# Reading a nanobody interface on antibiotic biosynthesis monooxygenase

Target, an antibiotic biosynthesis monooxygenase from Paracoccaceae: MSTQPATITAEGAGPVLEIVTFRLLDGTDEAAFLTAAAGTEALLRERGSLVRRALVRDADGLWTDVVEWTSIEAAMAAAEAVMSHPDFAPFGAMIDPGTVTMRHAPIRWRMD

Starting nanobody (VHH): EVQLVESGGGLVQAGGSLRLSCVASGITKLSPFMAWYRQPPGNERDWVATIPGSFTYYADSVKGRFTVSRDNAKNTLYLQMNSLEPEDTATYYCWDNFRGIWGQGTLVTVSS

Modelled complex:
Amino acid sequence: MSTQPATITAEGAGPVLEIVTFRLLDGTDEAAFLTAAAGTEALLRERGSLVRRALVRDADGLWTDVVEWTSIEAAMAAAEAVMSHPDFAPFGAMIDPGTVTMRHAPIRWRMD
Amino acid sequence: EVQLVESGGGLVQAGGSLRLSCVASGITKLSPFMAWYRQPPGNERDWVATIPGSFTYYADSVKGRFTVSRDNAKNTLYLQMNSLEPEDTATYYCWDNFRGIWGQGTLVTVSS
């Protein structure tokens, strides 16, 4: 009999969660922002290392973009690719850069 | 071990200029998301400038006076500070957003 561990990954070598919080520039239309966010999907999937993404907003207007990458190296490579790419620019241009925080954490456990 | 070391701070008269450097060691390449923050005496750390890829963004209080840049071959982040005002007096820190590390800081004092 064998048991399959759910989603415990080796430290430093496995999937990471990228957590980015930010506020939008004053007067930004949310529907336009979500359209711009959707426009980044093909770019983010292009390298094959995106596992999942959710873009959320709390009641006081703080947005969180939560992205799972297959590794920290994959997250860094994706960031390098998107920051110079025109498909990212409409999304990035609506974000107030002074409010951005970003962190990456190895996933130690998850469920579907 | 990855370390960020700032330099170039000092005492300068109002209206003067300084160039700060942040040298990264222990890595072959700066993170795609680097930033400058500052902490005025007795206050919290405030965002100054961000350089995602080749784009630059600035806090309103420094826009037009400060320029952030990077030299990837030297693993160095720069902050050119012109038209300095006494309100710019602070310890300046560089921040590697992907790695979650701060430099040790360099003190800038602007006298009137």

The site combined a largely hydrophobic helical face of the target (A75, M76, A79, E80, M83) with its nearby P97, G98, V100, M102 and H104. The nanobody met it with all three CDR loops and framework residue W47, while its K29 formed a salt bridge with target E80. Numbering runs sequentially along each chain rather than following an antibody scheme.

All structures and binding effects here were computed, not measured. Substitutions were made in the nanobody, and each design was compared with the reference, the best design up to that point.

## 1. P32→L

Next to the starting reference, the P32→L design was predicted to bind far worse. Proline, in CDR1, had rested against target M76, A79 and E80; with leucine, no reliable complex emerged. Proline's compact ring and restricted backbone may have suited this spot against the helix.

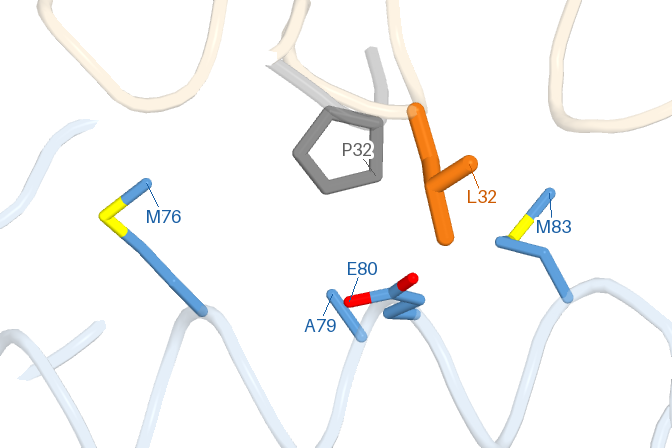
P32→L near target M76, A79, E80 and M83, with the old side chain gray, the new one orange and target residues blue. In every panel, a dashed line is a polar contact in that particular model; some don't hold up in repeat predictions, and the text doesn't count them.

## 2. F33→G/F98→N

F33→G/F98→N seemed, in the prediction, to hurt binding badly. F33 in CDR1 had covered target M83, V100 and M102, and F98 in CDR3 had covered A75, M76, A79, M102 and H104. Removing both rings sacrificed much hydrophobic surface and left no dependable pose, though neither substitution could be blamed individually.

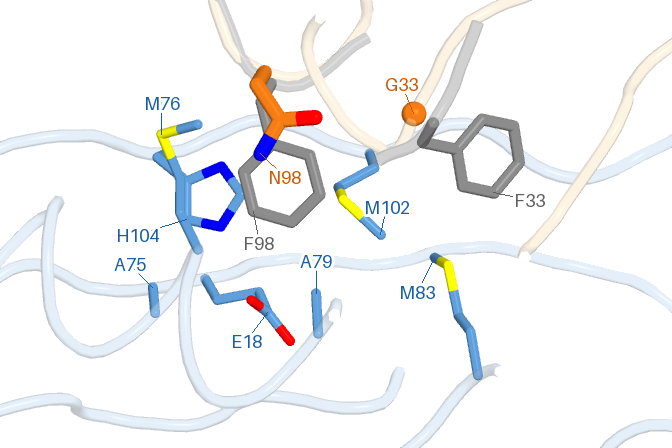
F33→G/F98→N laid onto the reference pose, near target M76, M83, M102 and H104.

## 3. F55→L/Y57→L

Relative to the reference, F55→L/Y57→L weakened the predicted association. In CDR2, F55 had touched target M83 and Y57 had touched target P97. Leucine kept both positions hydrophobic but without flat aromatic faces. The design could not be placed with confidence, and the two effects remained inseparable.

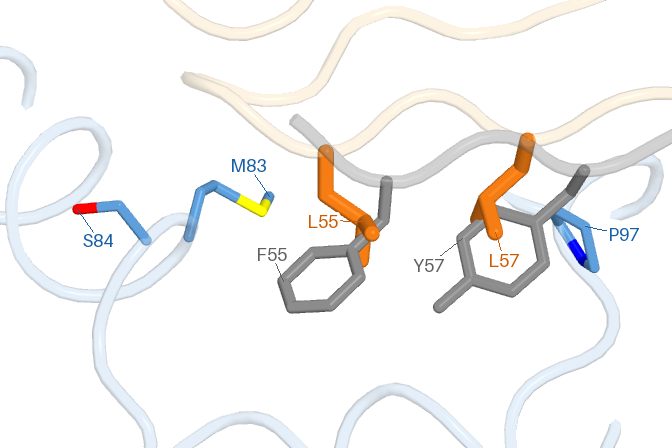
F55→L/Y57→L beside target M83, S84 and P97.

## 4. F33→Y

F33→Y appeared to have little effect on modeled binding. Tyrosine kept the contacts with target M83 and M102 but lost V100. The retained ring presumably did most of the work, with no evident benefit from the hydroxyl. F33 stayed.

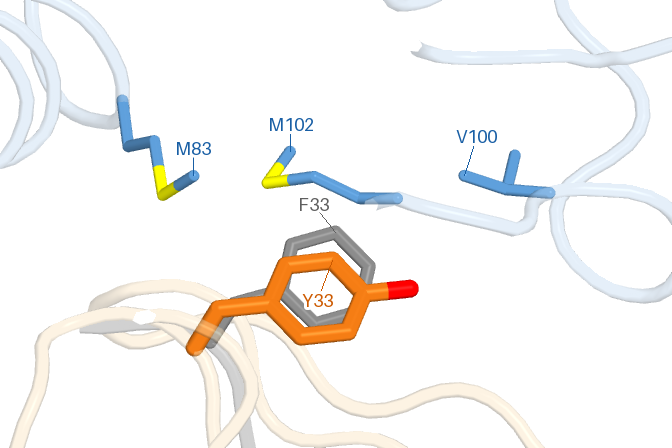
F33→Y with target M83, V100 and M102.

## 5. P52→G/F98→M

With P52→G/F98→M, the complex was predicted to be far more loosely bound, and its arrangement was uncertain. P52 in CDR2 had leaned on target M83, while F98 had spanned the helix and strand. Either a looser backbone from glycine or the exchange of a broad ring for flexible methionine could have contributed.

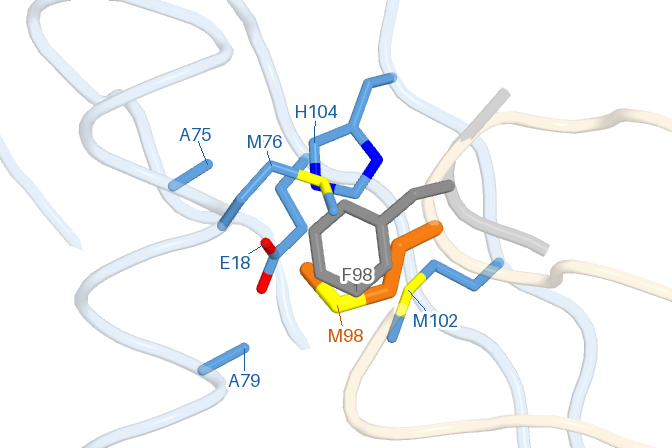
The F98→M substitution among target A75, M76, A79, M102 and H104.

## 6. Y57→R

In the Y57→R design, predicted recognition of the target was poorer than in the reference. Arginine still reached target P97, and nanobody F33 gained a contact with target A79. The contacts therefore did not explain the decline, although a charged side chain may have been a poor partner for nonpolar proline.

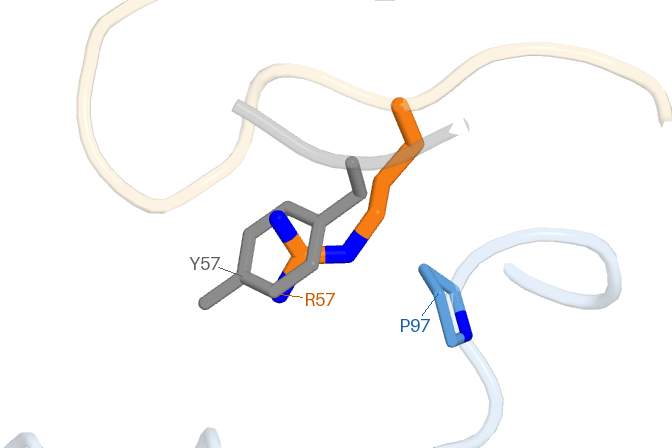
Y57→R next to target P97.

## 7. F98→W

Next to the reference, the F98→W design was predicted to bind better. Tryptophan kept all of phenylalanine's partners and also reached target I72, suggesting that the larger ring filled this hydrophobic patch more completely.

Elsewhere, nanobody S54 gained hydrogen bonds to target S84. Nanobody N97 stopped packing against target M102 but kept its hydrogen bond to that residue's backbone and added another to the backbone of V100. This design became the reference.

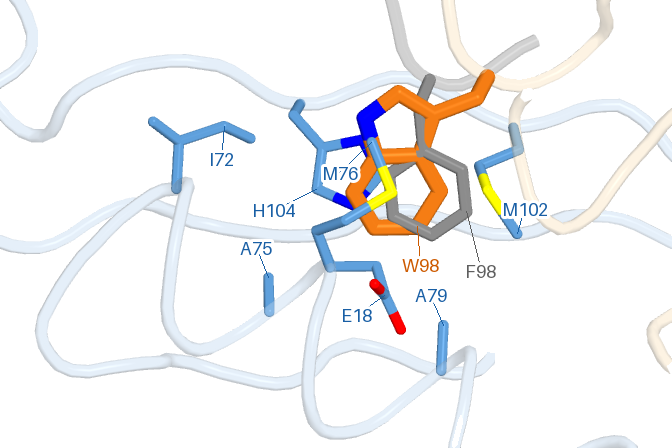
F98→W among target I72, A75, M76, A79, M102 and H104.

## 8. N97→K

N97→K seemed to hurt predicted binding severely. In CDR3, asparagine had hydrogen-bonded to the backbone of target V100 and M102; the lysine design had no trustworthy pose. Lysine is longer and charged, and it may not have been accommodated among the neighboring residues of this particular reference.

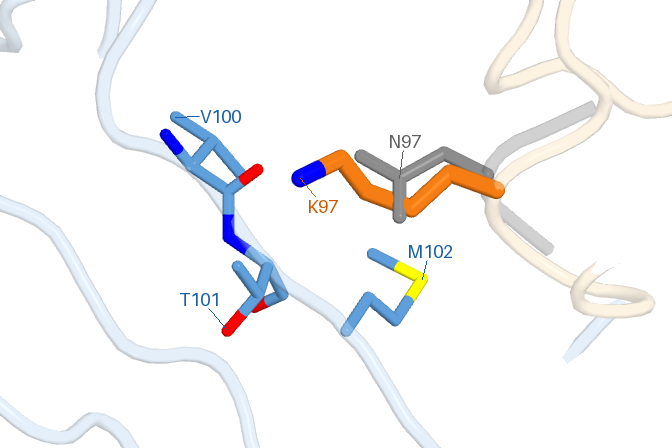
N97→K laid onto the reference pose, near target V100, T101 and M102.

## 9. Y57→L/N97→K

Relative to the reference, Y57→L/N97→K greatly weakened the modeled association. The pair replaced both the ring against target P97 and the amide bonded to the target backbone, and no convincing complex formed. Since N97→K alone had fared similarly, this revealed little about leucine.

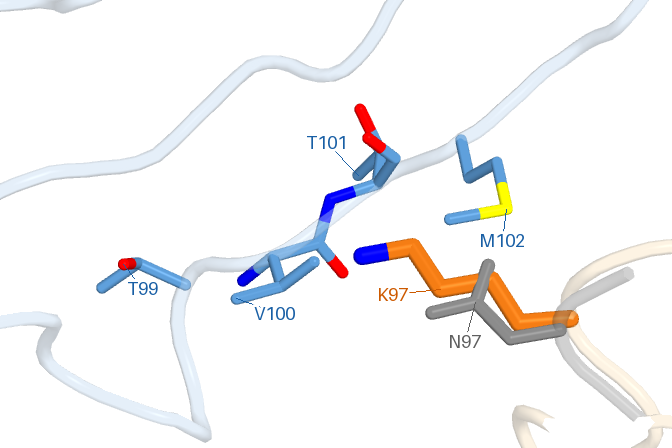
The N97→K substitution laid onto the reference pose, near target T99, V100, T101 and M102.

## 10. T50→Y/N97→K

T50→Y/N97→K appeared to impair predicted binding sharply. T50 in CDR2 had only grazed target P97. A larger side chain could in principle have extended that contact, but it did not offset the lysine substitution, and the binding geometry stayed unresolved.

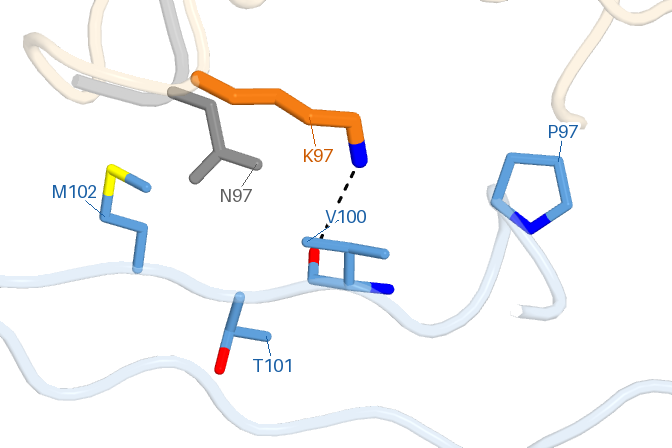
The N97→K substitution with target P97, V100, T101 and M102.

## 11. P32→I/P52→I

With P32→I/P52→I, the modeled complex seemed far more loosely bound and lacked a reliable orientation. P32 had sat against target M76, A79 and E80, while P52 by now only brushed M83. Replacing both prolines with branched side chains may have altered the shapes of CDR1 and CDR2.

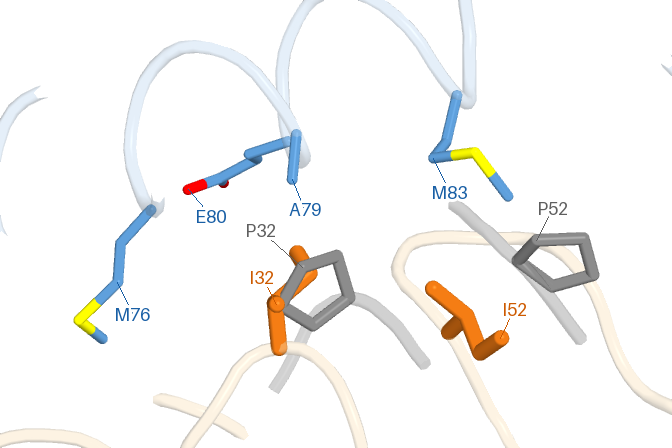
P32→I/P52→I near target M76, A79, E80 and M83.

## 12. Y57→L

In the Y57→L design, predicted recognition was far poorer than in the reference. Tyrosine had lain against target P97, and the leucine design could not be positioned reliably. The ring apparently mattered in this background, although so local a contact hardly explained so large a drop.

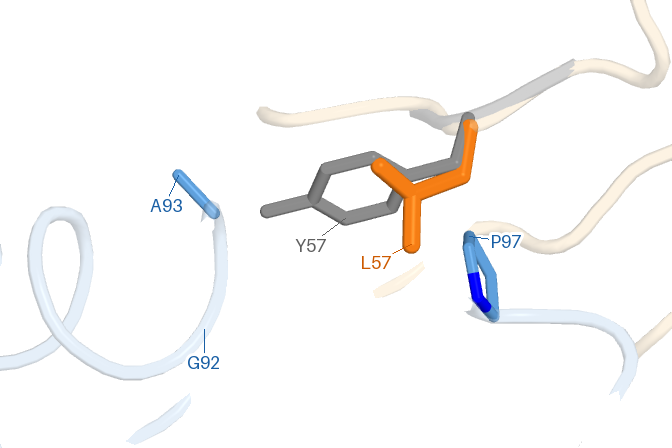
Y57→L laid onto the reference pose, near target G92, A93 and P97.

## 13. T50→Y

Next to the reference, the T50→Y design was predicted to bind far worse, with no credible pose. Tyrosine was thus unfavorable even without N97→K. Threonine's faint contact with target P97 need not have meant spare room, and the bulky ring may have crowded the interface.

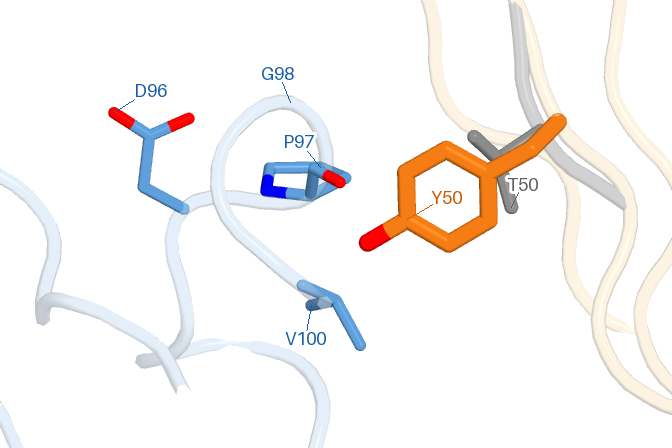
T50→Y laid onto the reference pose, near target D96, P97, G98 and V100.

## 14. W95→N/N97→K

W95→N/N97→K seemed to help predicted binding. Position 95, in CDR3, made no lasting target contact as either residue. K97 hydrogen-bonded to the backbone of target V100, but the bond to M102 was gone. Nanobody W98 lost target A79 and gained a hydrogen bond from its own backbone to target H104.

The only difference from design 8 was W95→N, so that substitution changed how the lysine design fared, perhaps by making room or letting CDR3 settle differently. W95→N was never tested alone, leaving open whether lysine itself helped. Both were carried into the new reference.

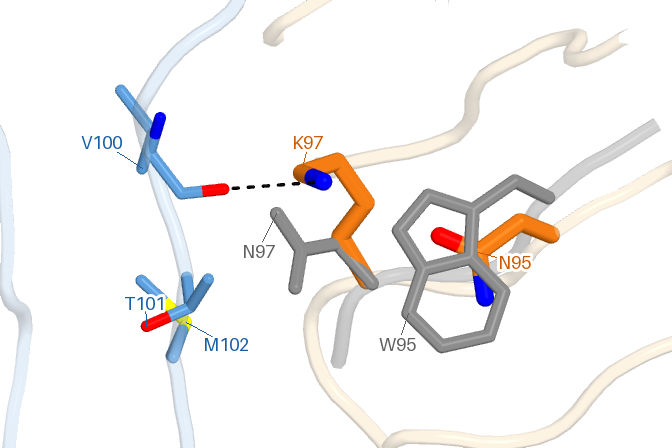
W95→N/N97→K with target V100, T101 and M102.

## 15. Y57→L

Relative to the new reference, Y57→L left the predicted association about the same. Leucine kept the contact with target P97, and nanobody Y37 gained a hydrogen bond to the backbone of target G98. The contrast with design 12 suggested that the revised CDR3 made the interface less reliant on tyrosine. Without a gain, Y57 stayed.

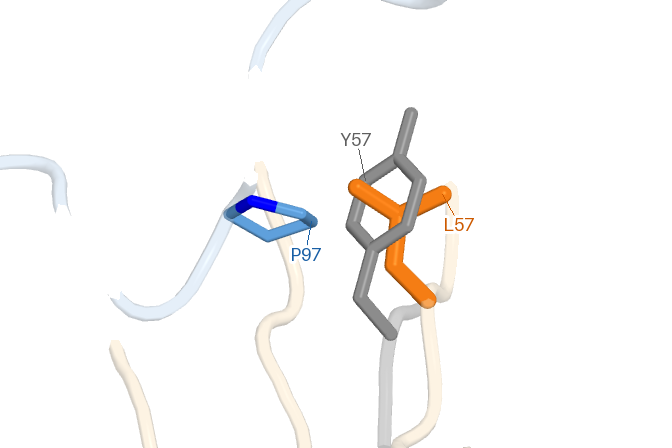
Y57→L against target P97.

## 16. W98→L

W98→L appeared to impair modeled binding. Leucine kept target M76 and the H104 contacts, including the hydrogen bond, and picked up A79, but lost I72, A75 and M102. Nanobody R99 gained target M76, while P32 lost it and F55 lost target M83 and S84. Leucine was probably too small to span the patch.

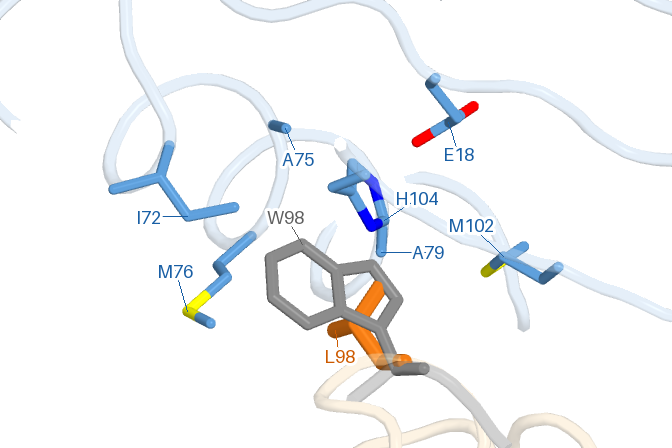
W98→L among target I72, A75, M76, A79, M102 and H104.

## 17. S31→R

With S31→R, the complex was predicted to be far more loosely bound. Serine, in CDR1, had scarcely reached target M76. Arginine packed against it, but nanobody P32 lost that contact, while W98 regained target A79. A long, charged side chain may have displaced a better partner for methionine, though these modest shifts did not fully explain the drop.

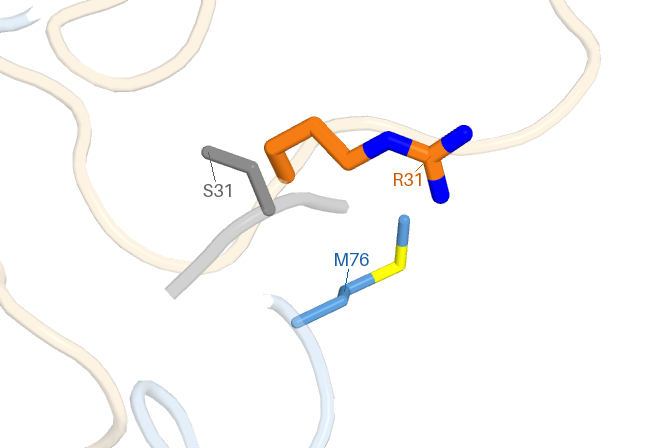
S31→R beside target M76.

## 18. P32→K

In the P32→K design, predicted recognition was far poorer than in the reference. Proline's fit against target M76, A79 and E80 gave way to an uncertain pose. Lysine might have paired with E80, but nanobody K29 already did so, and losing the compact ring probably cost more than the charge offered.

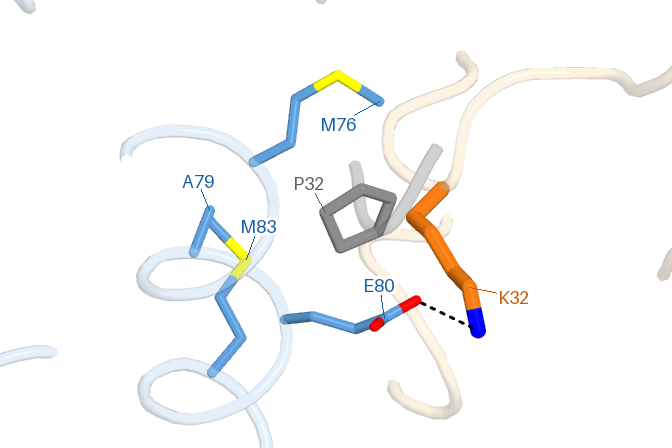
P32→K near target M76, A79, E80 and M83.

## 19. P32→I

Next to the reference, the P32→I design was predicted to bind worse. Isoleucine kept target A79 and E80 but traded M76 for M83. Nanobody W98 regained target A79 and lost its backbone hydrogen bond to H104. As with leucine and lysine, proline's shape seemed hard to replace.

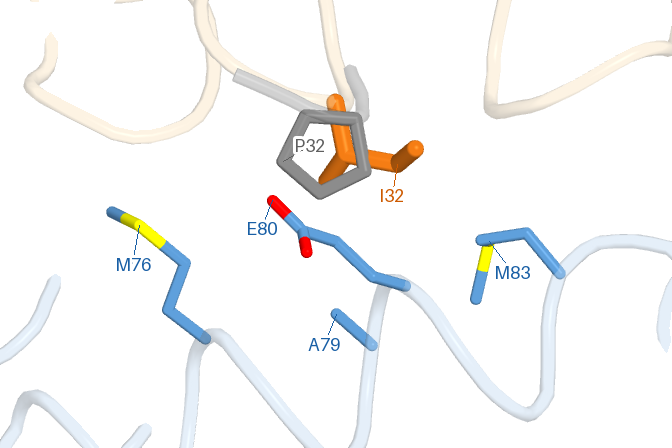
P32→I with target M76, A79, E80 and M83.

## What this target wants from a binder

Design 14 was the best overall, carrying W95→N/N97→K/F98→W. It was predicted to bind far better than the start, with moderate confidence in the modeled interface.

Final sequence: EVQLVESGGGLVQAGGSLRLSCVASGITKLSPFMAWYRQPPGNERDWVATIPGSFTYYADSVKGRFTVSRDNAKNTLYLQMNSLEPEDTATYYCNDKWRGIWGQGTLVTVSS

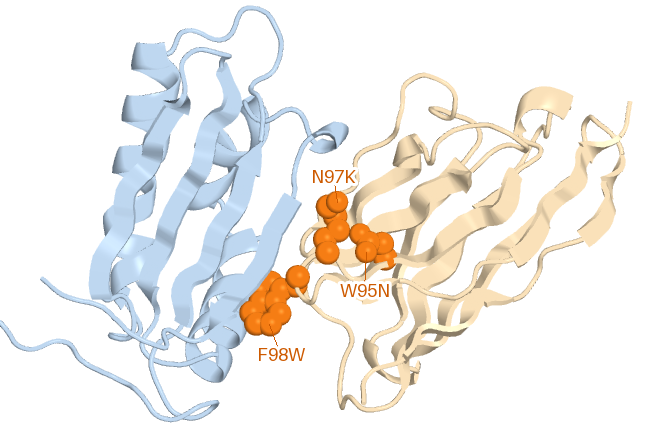
The final complex, with the target pale blue, the nanobody pale orange and side chains that differ from the start as orange spheres.

The predictions favored broad hydrophobic coverage. Nanobody position 98 did best with tryptophan, spanning target I72, A75, M76, M102 and H104. Position 32 favored proline against the helix, and position 33 accepted either phenylalanine or tyrosine over target M83 and M102. Nanobody F55 covered target M83 and S84, while W47 and Y57 met target P97.

Polar contacts completed the modeled interface: nanobody K29 with target E80, S54 with S84, K97 with the V100 backbone, and the W98 backbone with H104. K29, W47 and S54 were never varied, so their importance went untested.

The predictions argued against replacing P32, shrinking residue 98, and introducing arginine at 31 or 57 or tyrosine at 50. Context mattered too: K97 was favored only alongside N95, and L57 was tolerated only once both were present.